User: What surface of the target, a phycobilisome protein from Bacillaceae, does this antibody Fv cover?

Target: MIDIGKKYEEVISRSVKEIFVKYPELDEKFGERGRQKCYEDNVYHFQYLETSAGLGSAKVFTDYALWLNSVLVSRGMSTDHLIDNFRSIITALEAHPEVENGDKFTDHLHQAIYALEESDGTEEVDRPSL

Starting Fv: VH: QVQLVESGAEVKKPGSSVKVSCKASGGTLGISIISWVRQAPGQGPEWMGGIIPPYDLAKYAPKFQGRVTITADDFAGTVYMELSSLRSEDTAMYYCAKGTFFPPLKGLSVWGKGTTVTVSS VL: QSVLTQPPSVSAAPGQKVTISCSGSSSDIGGNSVSWYQQLPGTAPKLLIYDDSKRPSGIPDRFSGSKSGTSATLGITGLQTGDEADYYCGTVDKILYIDTVFGGGTKLTVL

Folding the sequences together gives this model.
């Protein structure tokens, strides 16, 4: 199987670095474990970007993004953190034109950001279950 | 294709606890949703709770809230279920089962073979 | 507390059609994704239908699912003796795909 983390290592590392520059309080709150989790999340982002590009539809990635936002908000993260992660990937892809399908990835990332902004990312996650 | 293997059968006394493991192997589909489901003799399946291992996000059925704890060791690819204050009614087959985000099956598509927990004095 | 109600048993002859119902509240059935499971004797349950009406790969089209308001239905046509099993409906939430409820089950006998 393709090791997504190795294949996109430079783009992922750049994106994670930019996230912690913008949100240094995440480093203080979560430390090295938080950095490792952020890296793992970016590996997942690229797994679904590859799948979405291979299928020729942004829907796979945008559905993933909306679902993941619900998970992260349940864990106390804001939707802005996820949106900024995707923006960081877009910026990193611009610096790495050698990445195959980088234009498709960028298009799908923009569609996911749009979907997240439409879903009102400040909503509280604590809902009563039935 | 992912496979799930529960730890071996256990015999326990009332009032004690049991911890059952579920190890995933044979492939990866990114993010997994792992549920624990039990089935007492002659009864239907009963969902106890589930977890999204990379995010340590666990949910529990109301009947088991306070007695069950589901945790994950994401590096080991293993999920644990601990049931405390055991009673004879907890004698059952215990399954781990996997839901898949992609393709979004919205159901439990992969099941372990199950493991028996017997509670007797 | 959520409750999904199924008939305890149904029966029909080989080649016939049966339906198995699953009843609940509108929030239990209408608000969630409905799944169906087949359990052959001595085995773990097997997913037959997900997301109300979709079939996983390898499930023949003589198995069908539908949902309306407070009820869901599993349809089985062209019955075979190998279809003799317990059948369970289940629901899963549409947000996180984690909160699950099962019905009490229906024993199908093929006579």
């Amino acid at each position: 199987m393709i090791d997504i983390g190795k294949k996109y290592e430079e783009v992922i590392s750049r994106s994670v670095k930019e996230i912690f520059v913008k949100y240094p309080e995440l480093d203080e709150k979560f430390g090295e474990r938080g950095r490792q989790k952020c890296y793992e999340d970016n590996v997942y982002h690229f797994q679904y970007l590859e799948t979405s590009a291979g299928l020729g539809s942004a829907k796979v990635f945008t559905d993933y993004a909306l679902w993941l936002n619900s998970v992260l908000v349940s864990r106390g993260m804001s939707t802005d953190h996820l949106i900024d992660n995707f923006r960081s990937i877009i910026t990193a892809l611009e610096a790495h034109p050698e990445v195959e399908n980088g234009d498709k990835f960028t298009d799908h990332l923009h569609q996911a950001i749009y979907a997240l902004e439409e879903s009102d990312g400040t909503e509280e996650v604590d809902r009563p279950s039935l | 294709q992912v496979q799930l293997v529960e730890s071996g059968a256990e015999v326990k006394k009332p009032g004690s606890s049991v911890k059952v493991s579920c190890k995933a192997s044979g492939g990866t589909l990114g993010i997994s949703i792992i549920s624990w489901v039990r089935q007492a003799p002659g009864q239907g399946p009963e969902w106890m709770g589930g977890i999204i291992p990379p995010y340590d996000l666990a949910k529990y059925a109301p009947k088991f809230q306070g007695r069950v704890t589901i945790t994950a060791d994401d590096f080991a690819g293993t999920v644990y279920m601990e049931l405390s204050s055991l009673r004879s009614e907890d004698t059952a087959m215990y399954y781990c089962a996997k839901g898949t985000f992609f393709p979004p099956l919205k159901g439990l598509s992969v099941w372990g073979k199950g493991t028996t927990v017997t509670v007797s004095s | 507390q959520s409750v999904l109600t199924q008939p305890p048993s149904v029966s029909a002859a080989p080649g016939q059609k049966v339906t198995i119902s699953c009843s609940g509240s509108s929030s239990d059935i209408g608000g969630n994704s409905v799944s169906w499971y087949q359990q052959l004797p001595g085995t773990a349950p097997k997913l037959l239908i997900y997301d109300d009406s979709k079939r996983p790969s390898g499930i023949p089209d003589r198995f069908s699912g539908s949902k309306s308001g407070t009820s869901a239905t599993l349809g089985i046509t062209g019955l075979q003796t190998g279809d003799e099993a317990d059948y369970y409906c289940g629901t899963v939430d549409k947000i996180l795909y984690i909160d699950t409820v099962f019905g009490g089950g229906t024993k199908l006998t093929v006579l």

Reply: It covers a helical face where the target's aromatic Y44, Y48, Y64 and W67 lie alongside L68, V71 and L72, with the charged K37, D41 and R75 nearby. Every structure and binding effect here is a computational prediction, with no experimental measurement behind it. Numbering is sequential along each chain and follows no antibody scheme.

VH I31, I52 and F101, together with VL L96 and Y97, gather around target W67. VH Y55 rests against target L68, V71 and L72 and hydrogen bonds to D41, while VH F102 covers target Y48, T51 and V60.

User: What happens with I to D at VH position 52 and D to N at VL position 99?

Reply: Predicted affinity falls sharply, and the model cannot place the Fv reliably. VH I52, in CDR-H2, originally lies against target W67, whereas VL D99 has no lasting contact. Putting a carboxylate against the indole ring probably costs both packing and hydration, though the substitutions are not tested separately.

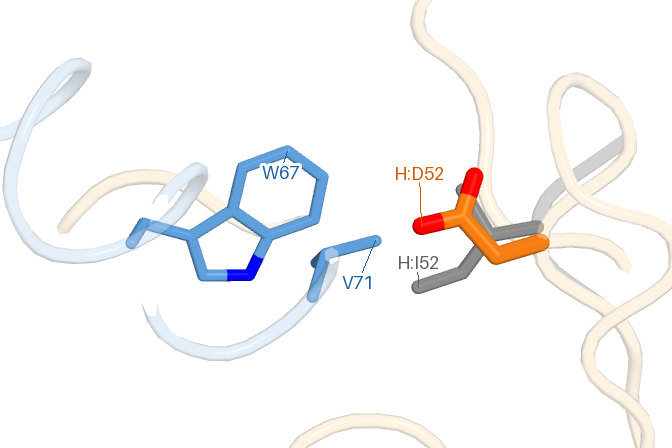
I to D at VH position 52 beside target W67 and V71, with the old side chain gray, the new one orange and target residues blue. The close-ups each come from a single predicted structure, whose polar contacts are dashed; the description keeps to bonds found in a majority of the models.

User: And I to V at VH position 33 with S to M at VL position 27?

Reply: This pair is predicted to weaken binding. VH I33 grazes target W67 and the shorter valine loses that touch, while neither residue at VL position 27 engages the target steadily. The Fv shifts: VH F101 gains a backbone hydrogen bond to target Y48 but leaves Y64, and VH F102 leaves target V60. The lost packing may outweigh the new bond.

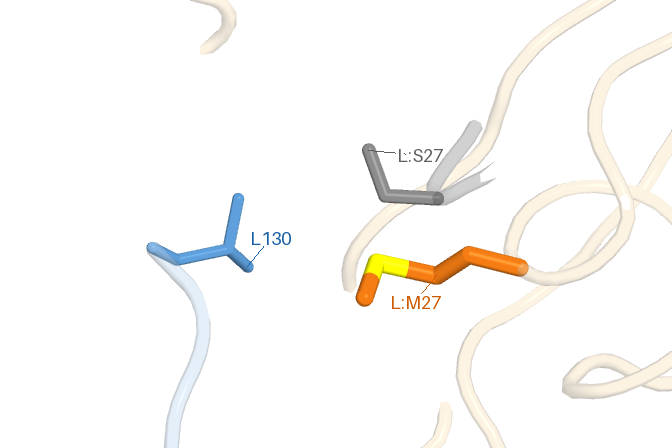
S to M at VL position 27, with target L130.

User: What about I to Y at VH position 52 with L to I at VL position 96?

Reply: The mutant is far less likely to bind, by the model, and has no dependable binding geometry. In the current lead, still the starting Fv, both positions meet target W67, and VL L96 also lies against target S70 and V71. A bulky tyrosine or a differently branched isoleucine could crowd this region.

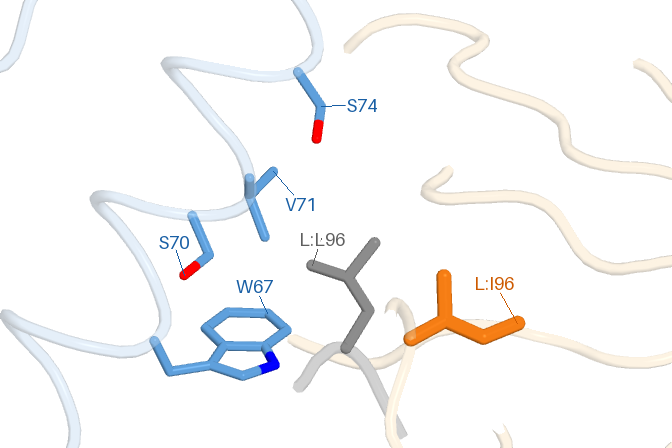
L to I at VL position 96, with target W67, S70, V71 and S74.

User: How do P to D at VH position 54 and L to E at VH position 57 fare?

Reply: They are predicted to destabilize the complex severely, leaving its arrangement uncertain. VH P54 normally sits against target Y44, with a backbone hydrogen bond to K37, and VH L57 covers target V71, S74 and R75. Acids might seem suited to the nearby lysine and arginine, but nonpolar packing and proline's rigidity may matter more.

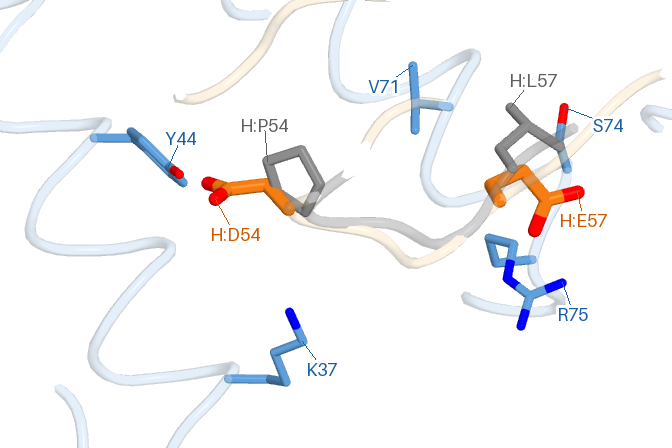
P to D at VH position 54 and L to E at 57, with target K37, Y44, V71 and R75.

User: What follows from L to S at VH position 29 with Y to G at VL position 97?

Reply: The pair is predicted to be tolerated, with about no net change, and is not kept. VH L29 has no steady contact, but serine brushes target Q47, and backbone hydrogen bonds appear from VH G30 to target Q47 and from VH I31 to target Y48. Meanwhile, glycine removes the VL ring from target W67, and VH F101 stops packing against target Y48. Gains and losses may cancel.

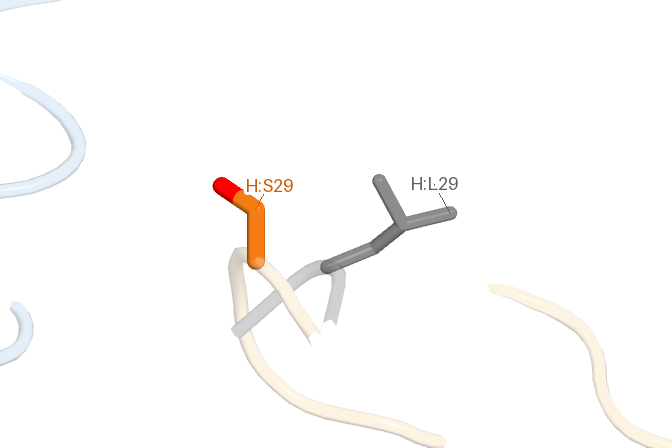
L to S at VH position 29, with no target residue close enough to draw.

User: And Y to E at VH position 55 with F to W at VH position 101?

Reply: Predicted affinity drops steeply, and no credible complex emerges. Glutamate removes the ring covering target L68, V71 and L72 and could repel D41, the tyrosine's hydrogen bond partner. Tryptophan may also be too large for the space VH F101 fills among target Y48, D63, Y64 and W67.

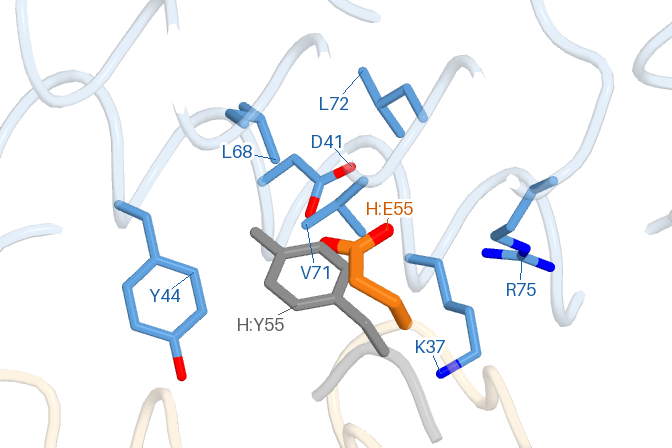
Y to E at VH position 55, with target D41, L68, V71 and L72.

User: What about L to S at VH position 29 with F to L at VH position 102?

Reply: This combination is predicted to strengthen binding and becomes the current lead. Leucine, in CDR-H3, keeps phenylalanine's contacts with target Y48 and T51 but not V60. VH I33 settles against target W67, while VH L57 loses target S74.

VH S29 again brushes target Q47, and the backbone bonds from VH G30 and I31 return. Their appearance in both serine mutants suggests that serine lets CDR-H1 approach the helix, although neither substitution is tested alone.

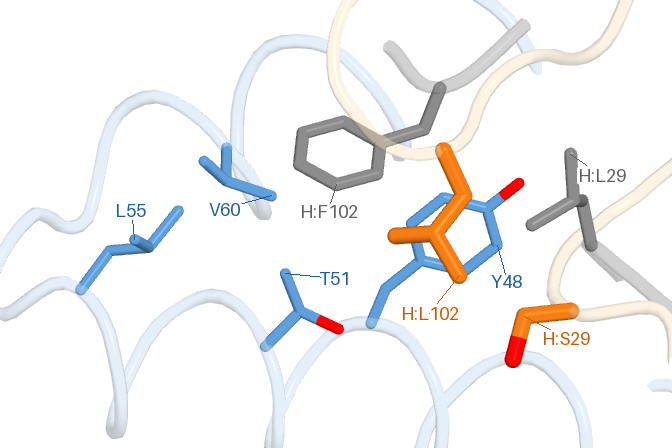
F to L at VH position 102 and L to S at 29, with target Y48, T51, L55 and V60.

User: Suppose VH takes G to A at position 30, I to G at 31 and D to E at 56, and VL takes L to S at 96?

Reply: That set is predicted to be highly damaging, with no reliable placement of the Fv. Glycine strips away the VH side chain touching target Y44 and W67, and serine shrinks the VL one touching target S70 and V71. Alanine might disturb VH G30's backbone bond to target Q47, while VH D56 only skims target R75. Lost nonpolar surface is a plausible cause.

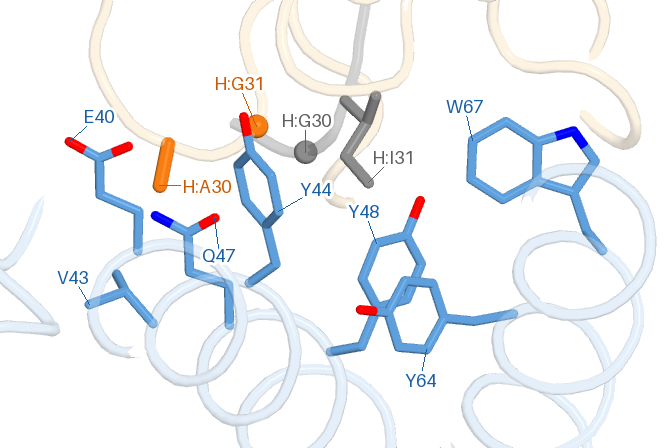
I to G at VH position 31 and G to A at 30, with target Y44, Q47, Y48 and W67.

User: What of S to F at position 29, I to V at 52 and L to A at 102 in VH, plus L to F at VL position 96?

Reply: By the model, binding becomes much less likely, and the new contacts cannot be read. Valine offers target W67 and V71 less surface than isoleucine, as does alanine in place of leucine at target Y48 and T51. The phenylalanines add bulk near target Q47 and S70, so both gaps and crowding may contribute.

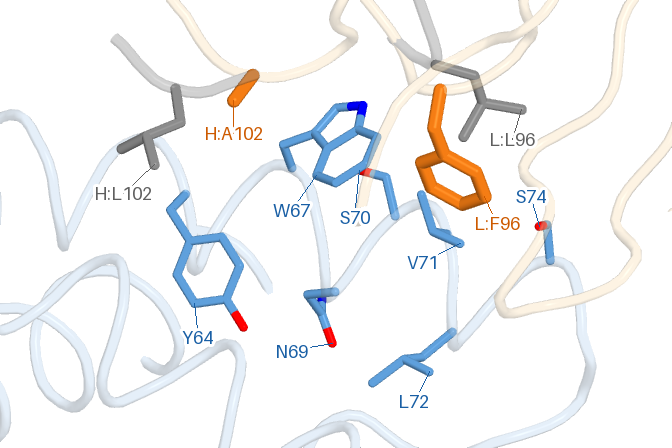
L to F at VL position 96 and L to A at VH position 102, with target Y64, W67, S70 and V71.

User: And Y to K at position 55, F to L at 101 and L to I at 102 in VH, with Y to I at VL position 97?

Reply: These are predicted to weaken binding greatly, and no trustworthy structure results. The mutant gives up the rings lying against target Y64, W67 and the L68, V71 and L72 patch, and reshapes the side chain beside target T51. Lysine could in principle pair with target D41, but would probably replace tyrosine's broad packing poorly.

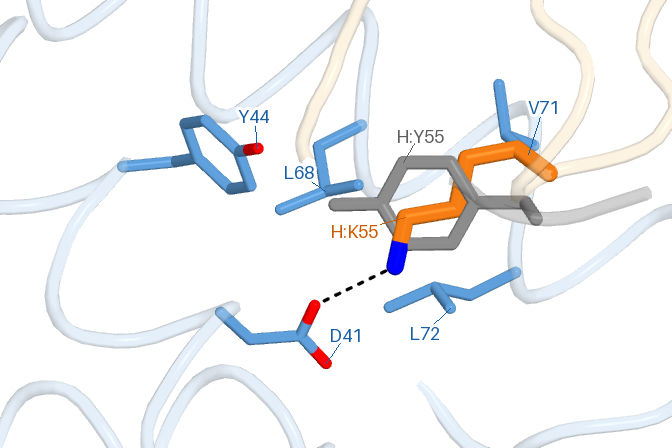
Y to K at VH position 55, with target D41, Y44, L68, V71 and L72.

User: How about L to I at VH position 57 with Y to R at VL position 97?

Reply: Predicted affinity falls a long way, and the Fv docks differently. VH position 57 moves from target V71 and R75 to L55, and VL position 97 from target W67 to Y48. Since an earlier mutant tolerates glycine at VL position 97, losing that ring seems an insufficient explanation. Arginine's charge or isoleucine's branching may be responsible.

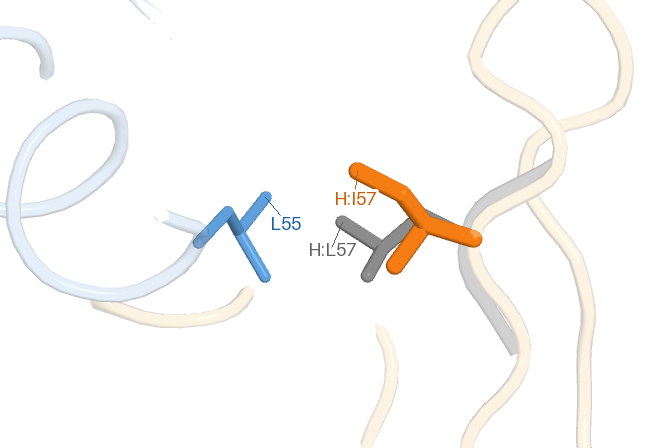
L to I at VH position 57, with target L55.

User: What does Y to E at VH position 55 do alongside F to I at VH position 101?

Reply: The pair is predicted to destabilize the complex strongly, with no clear docking arrangement. Glutamate again replaces the partner of target D41 with a like charge, and isoleucine removes the ring against target Y64 and W67. Every mutant lacking VH Y55 fares badly, but each also alters VH F101, so their effects remain entangled.

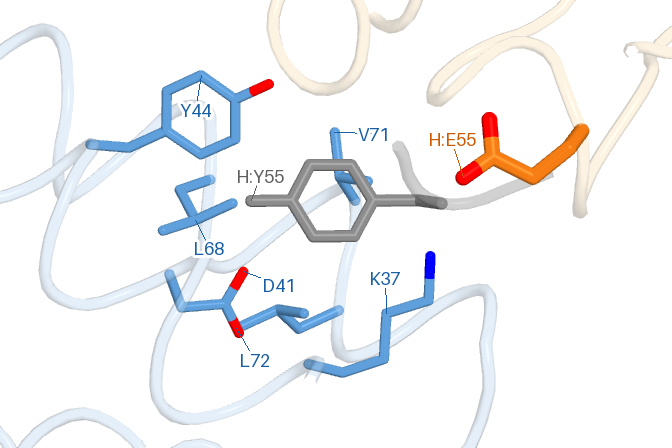
Y to E at VH position 55, with target K37, D41, Y44 and V71.

User: Consider F to Y at position 101, L to K at 105 and S to H at 109 in VH, with T to S at VL position 100.

Reply: This mutant is much less likely to bind, by the model, which finds no convincing fit. Of these positions, only VH F101 holds the target in the current lead, through packing against target Y64 and W67 and a backbone bond to Y48. The others could affect loop shape, but the contacts do not identify a cause.

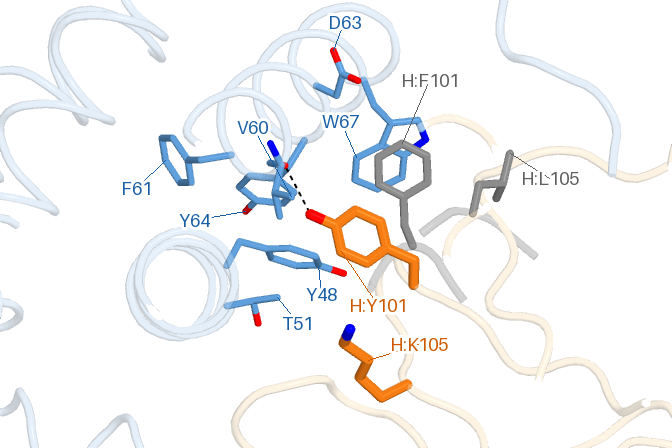
F to Y at VH position 101 and L to K at 105, with target Y48, D63, Y64 and W67.

User: And I to N at position 52, P to V at 54 and L to S at 57 in VH, with L to F at VL position 96?

Reply: Together they are predicted to be very damaging, and the binding geometry is unresolved. The original VH residues form a nonpolar CDR-H2 surface against target Y44, W67 and V71. Asparagine and serine make it more polar, valine may loosen the turn, and the VL phenylalanine could crowd target S70 and V71.

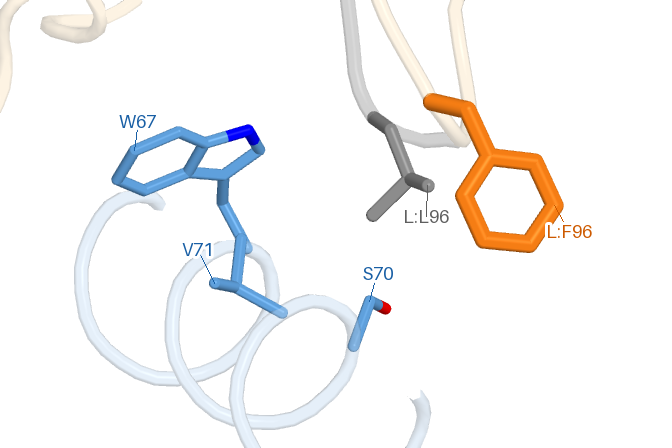
L to F at VL position 96, with target W67, S70 and V71.

User: What about T to S at position 28, F to Y at 101, P to G at 104 and L to K at 105, all in VH?

Reply: Predicted affinity rises, making this the current lead. VH Y101 keeps phenylalanine's contacts and adds packing against target Y48, while the other substituted positions have no steady contact before or after. VH L57 regains target S74, but VH I33 loses target W67 and VH L102 loses target T51.

VH Y101 and K105 also occur in an earlier, much poorer mutant, so their context evidently matters. Glycine may help CDR-H3 accommodate them, or that mutant's VH H109 or VL S100 may be harmful.

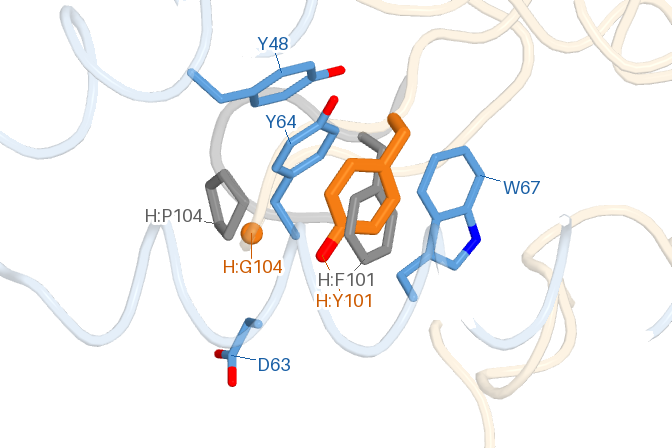
F to Y at VH position 101 and P to G at 104, with target Y48, D63, Y64 and W67.

User: And K to D at VH position 106 with D to N at VL position 52?

Reply: The pair is predicted to be advantageous and is carried forward. Neither position contacts the target steadily in either form, but VH P103 now rests against target D63. Altered charge may reposition CDR-H3, though the contacts offer no direct explanation.

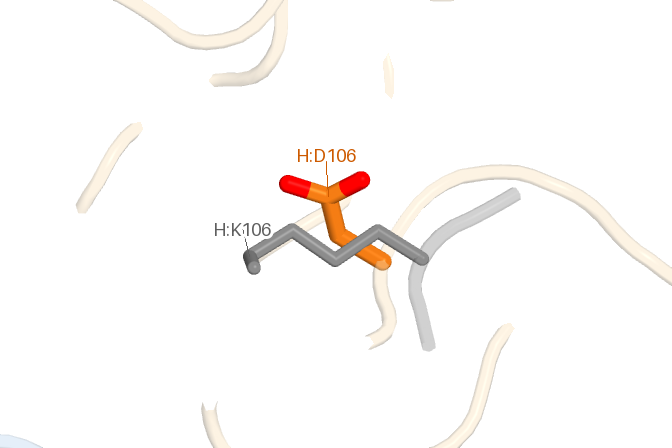
K to D at VH position 106, with no target residue near enough to show.

User: Which design is best overall?

Reply: This last mutant is, with predicted affinity far above that of the starting Fv. It carries VH S28, S29, Y101, L102, G104, K105 and D106, plus VL N52.

Final Fv: VH: QVQLVESGAEVKKPGSSVKVSCKASGGSSGISIISWVRQAPGQGPEWMGGIIPPYDLAKYAPKFQGRVTITADDFAGTVYMELSSLRSEDTAMYYCAKGTYLPGKDGLSVWGKGTTVTVSS VL: QSVLTQPPSVSAAPGQKVTISCSGSSSDIGGNSVSWYQQLPGTAPKLLIYDNSKRPSGIPDRFSGSKSGTSATLGITGLQTGDEADYYCGTVDKILYIDTVFGGGTKLTVL

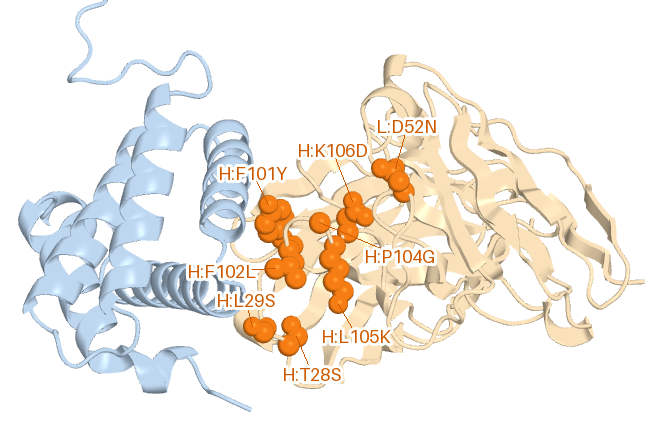
The final complex, with the target pale blue, the Fv pale orange and side chains that differ from the start as orange spheres.

User: What does this target want from a binder?

Reply: The predictions favor nonpolar cover for target Y44, W67 and V71, supplied by VH I31, I52, P54 and L57. They favor tyrosine at VH position 55, combining ring packing with a hydrogen bond to target D41. In CDR-H3, phenylalanine or tyrosine can serve at VH position 101, and the final tyrosine also bonds to the backbone of target D63. Beside it, VH L102 covers target Y48, and VH P103 covers target V60 and D63.

A small serine at VH position 29 accompanies backbone bonds from CDR-H1 to target Q47 and Y48. VL contributes less in the final complex, through a backbone bond from its I95 to target W67.

Because substitutions come in groups, these preferences are inferences. The predictions argue against charged or small polar replacements for the CDR-H2 packing residues, against removing the rings at VH positions 55 and 101 together, and tentatively against replacing VL L96. They favor preserving that nonpolar and aromatic core while adjusting the loop residues around it.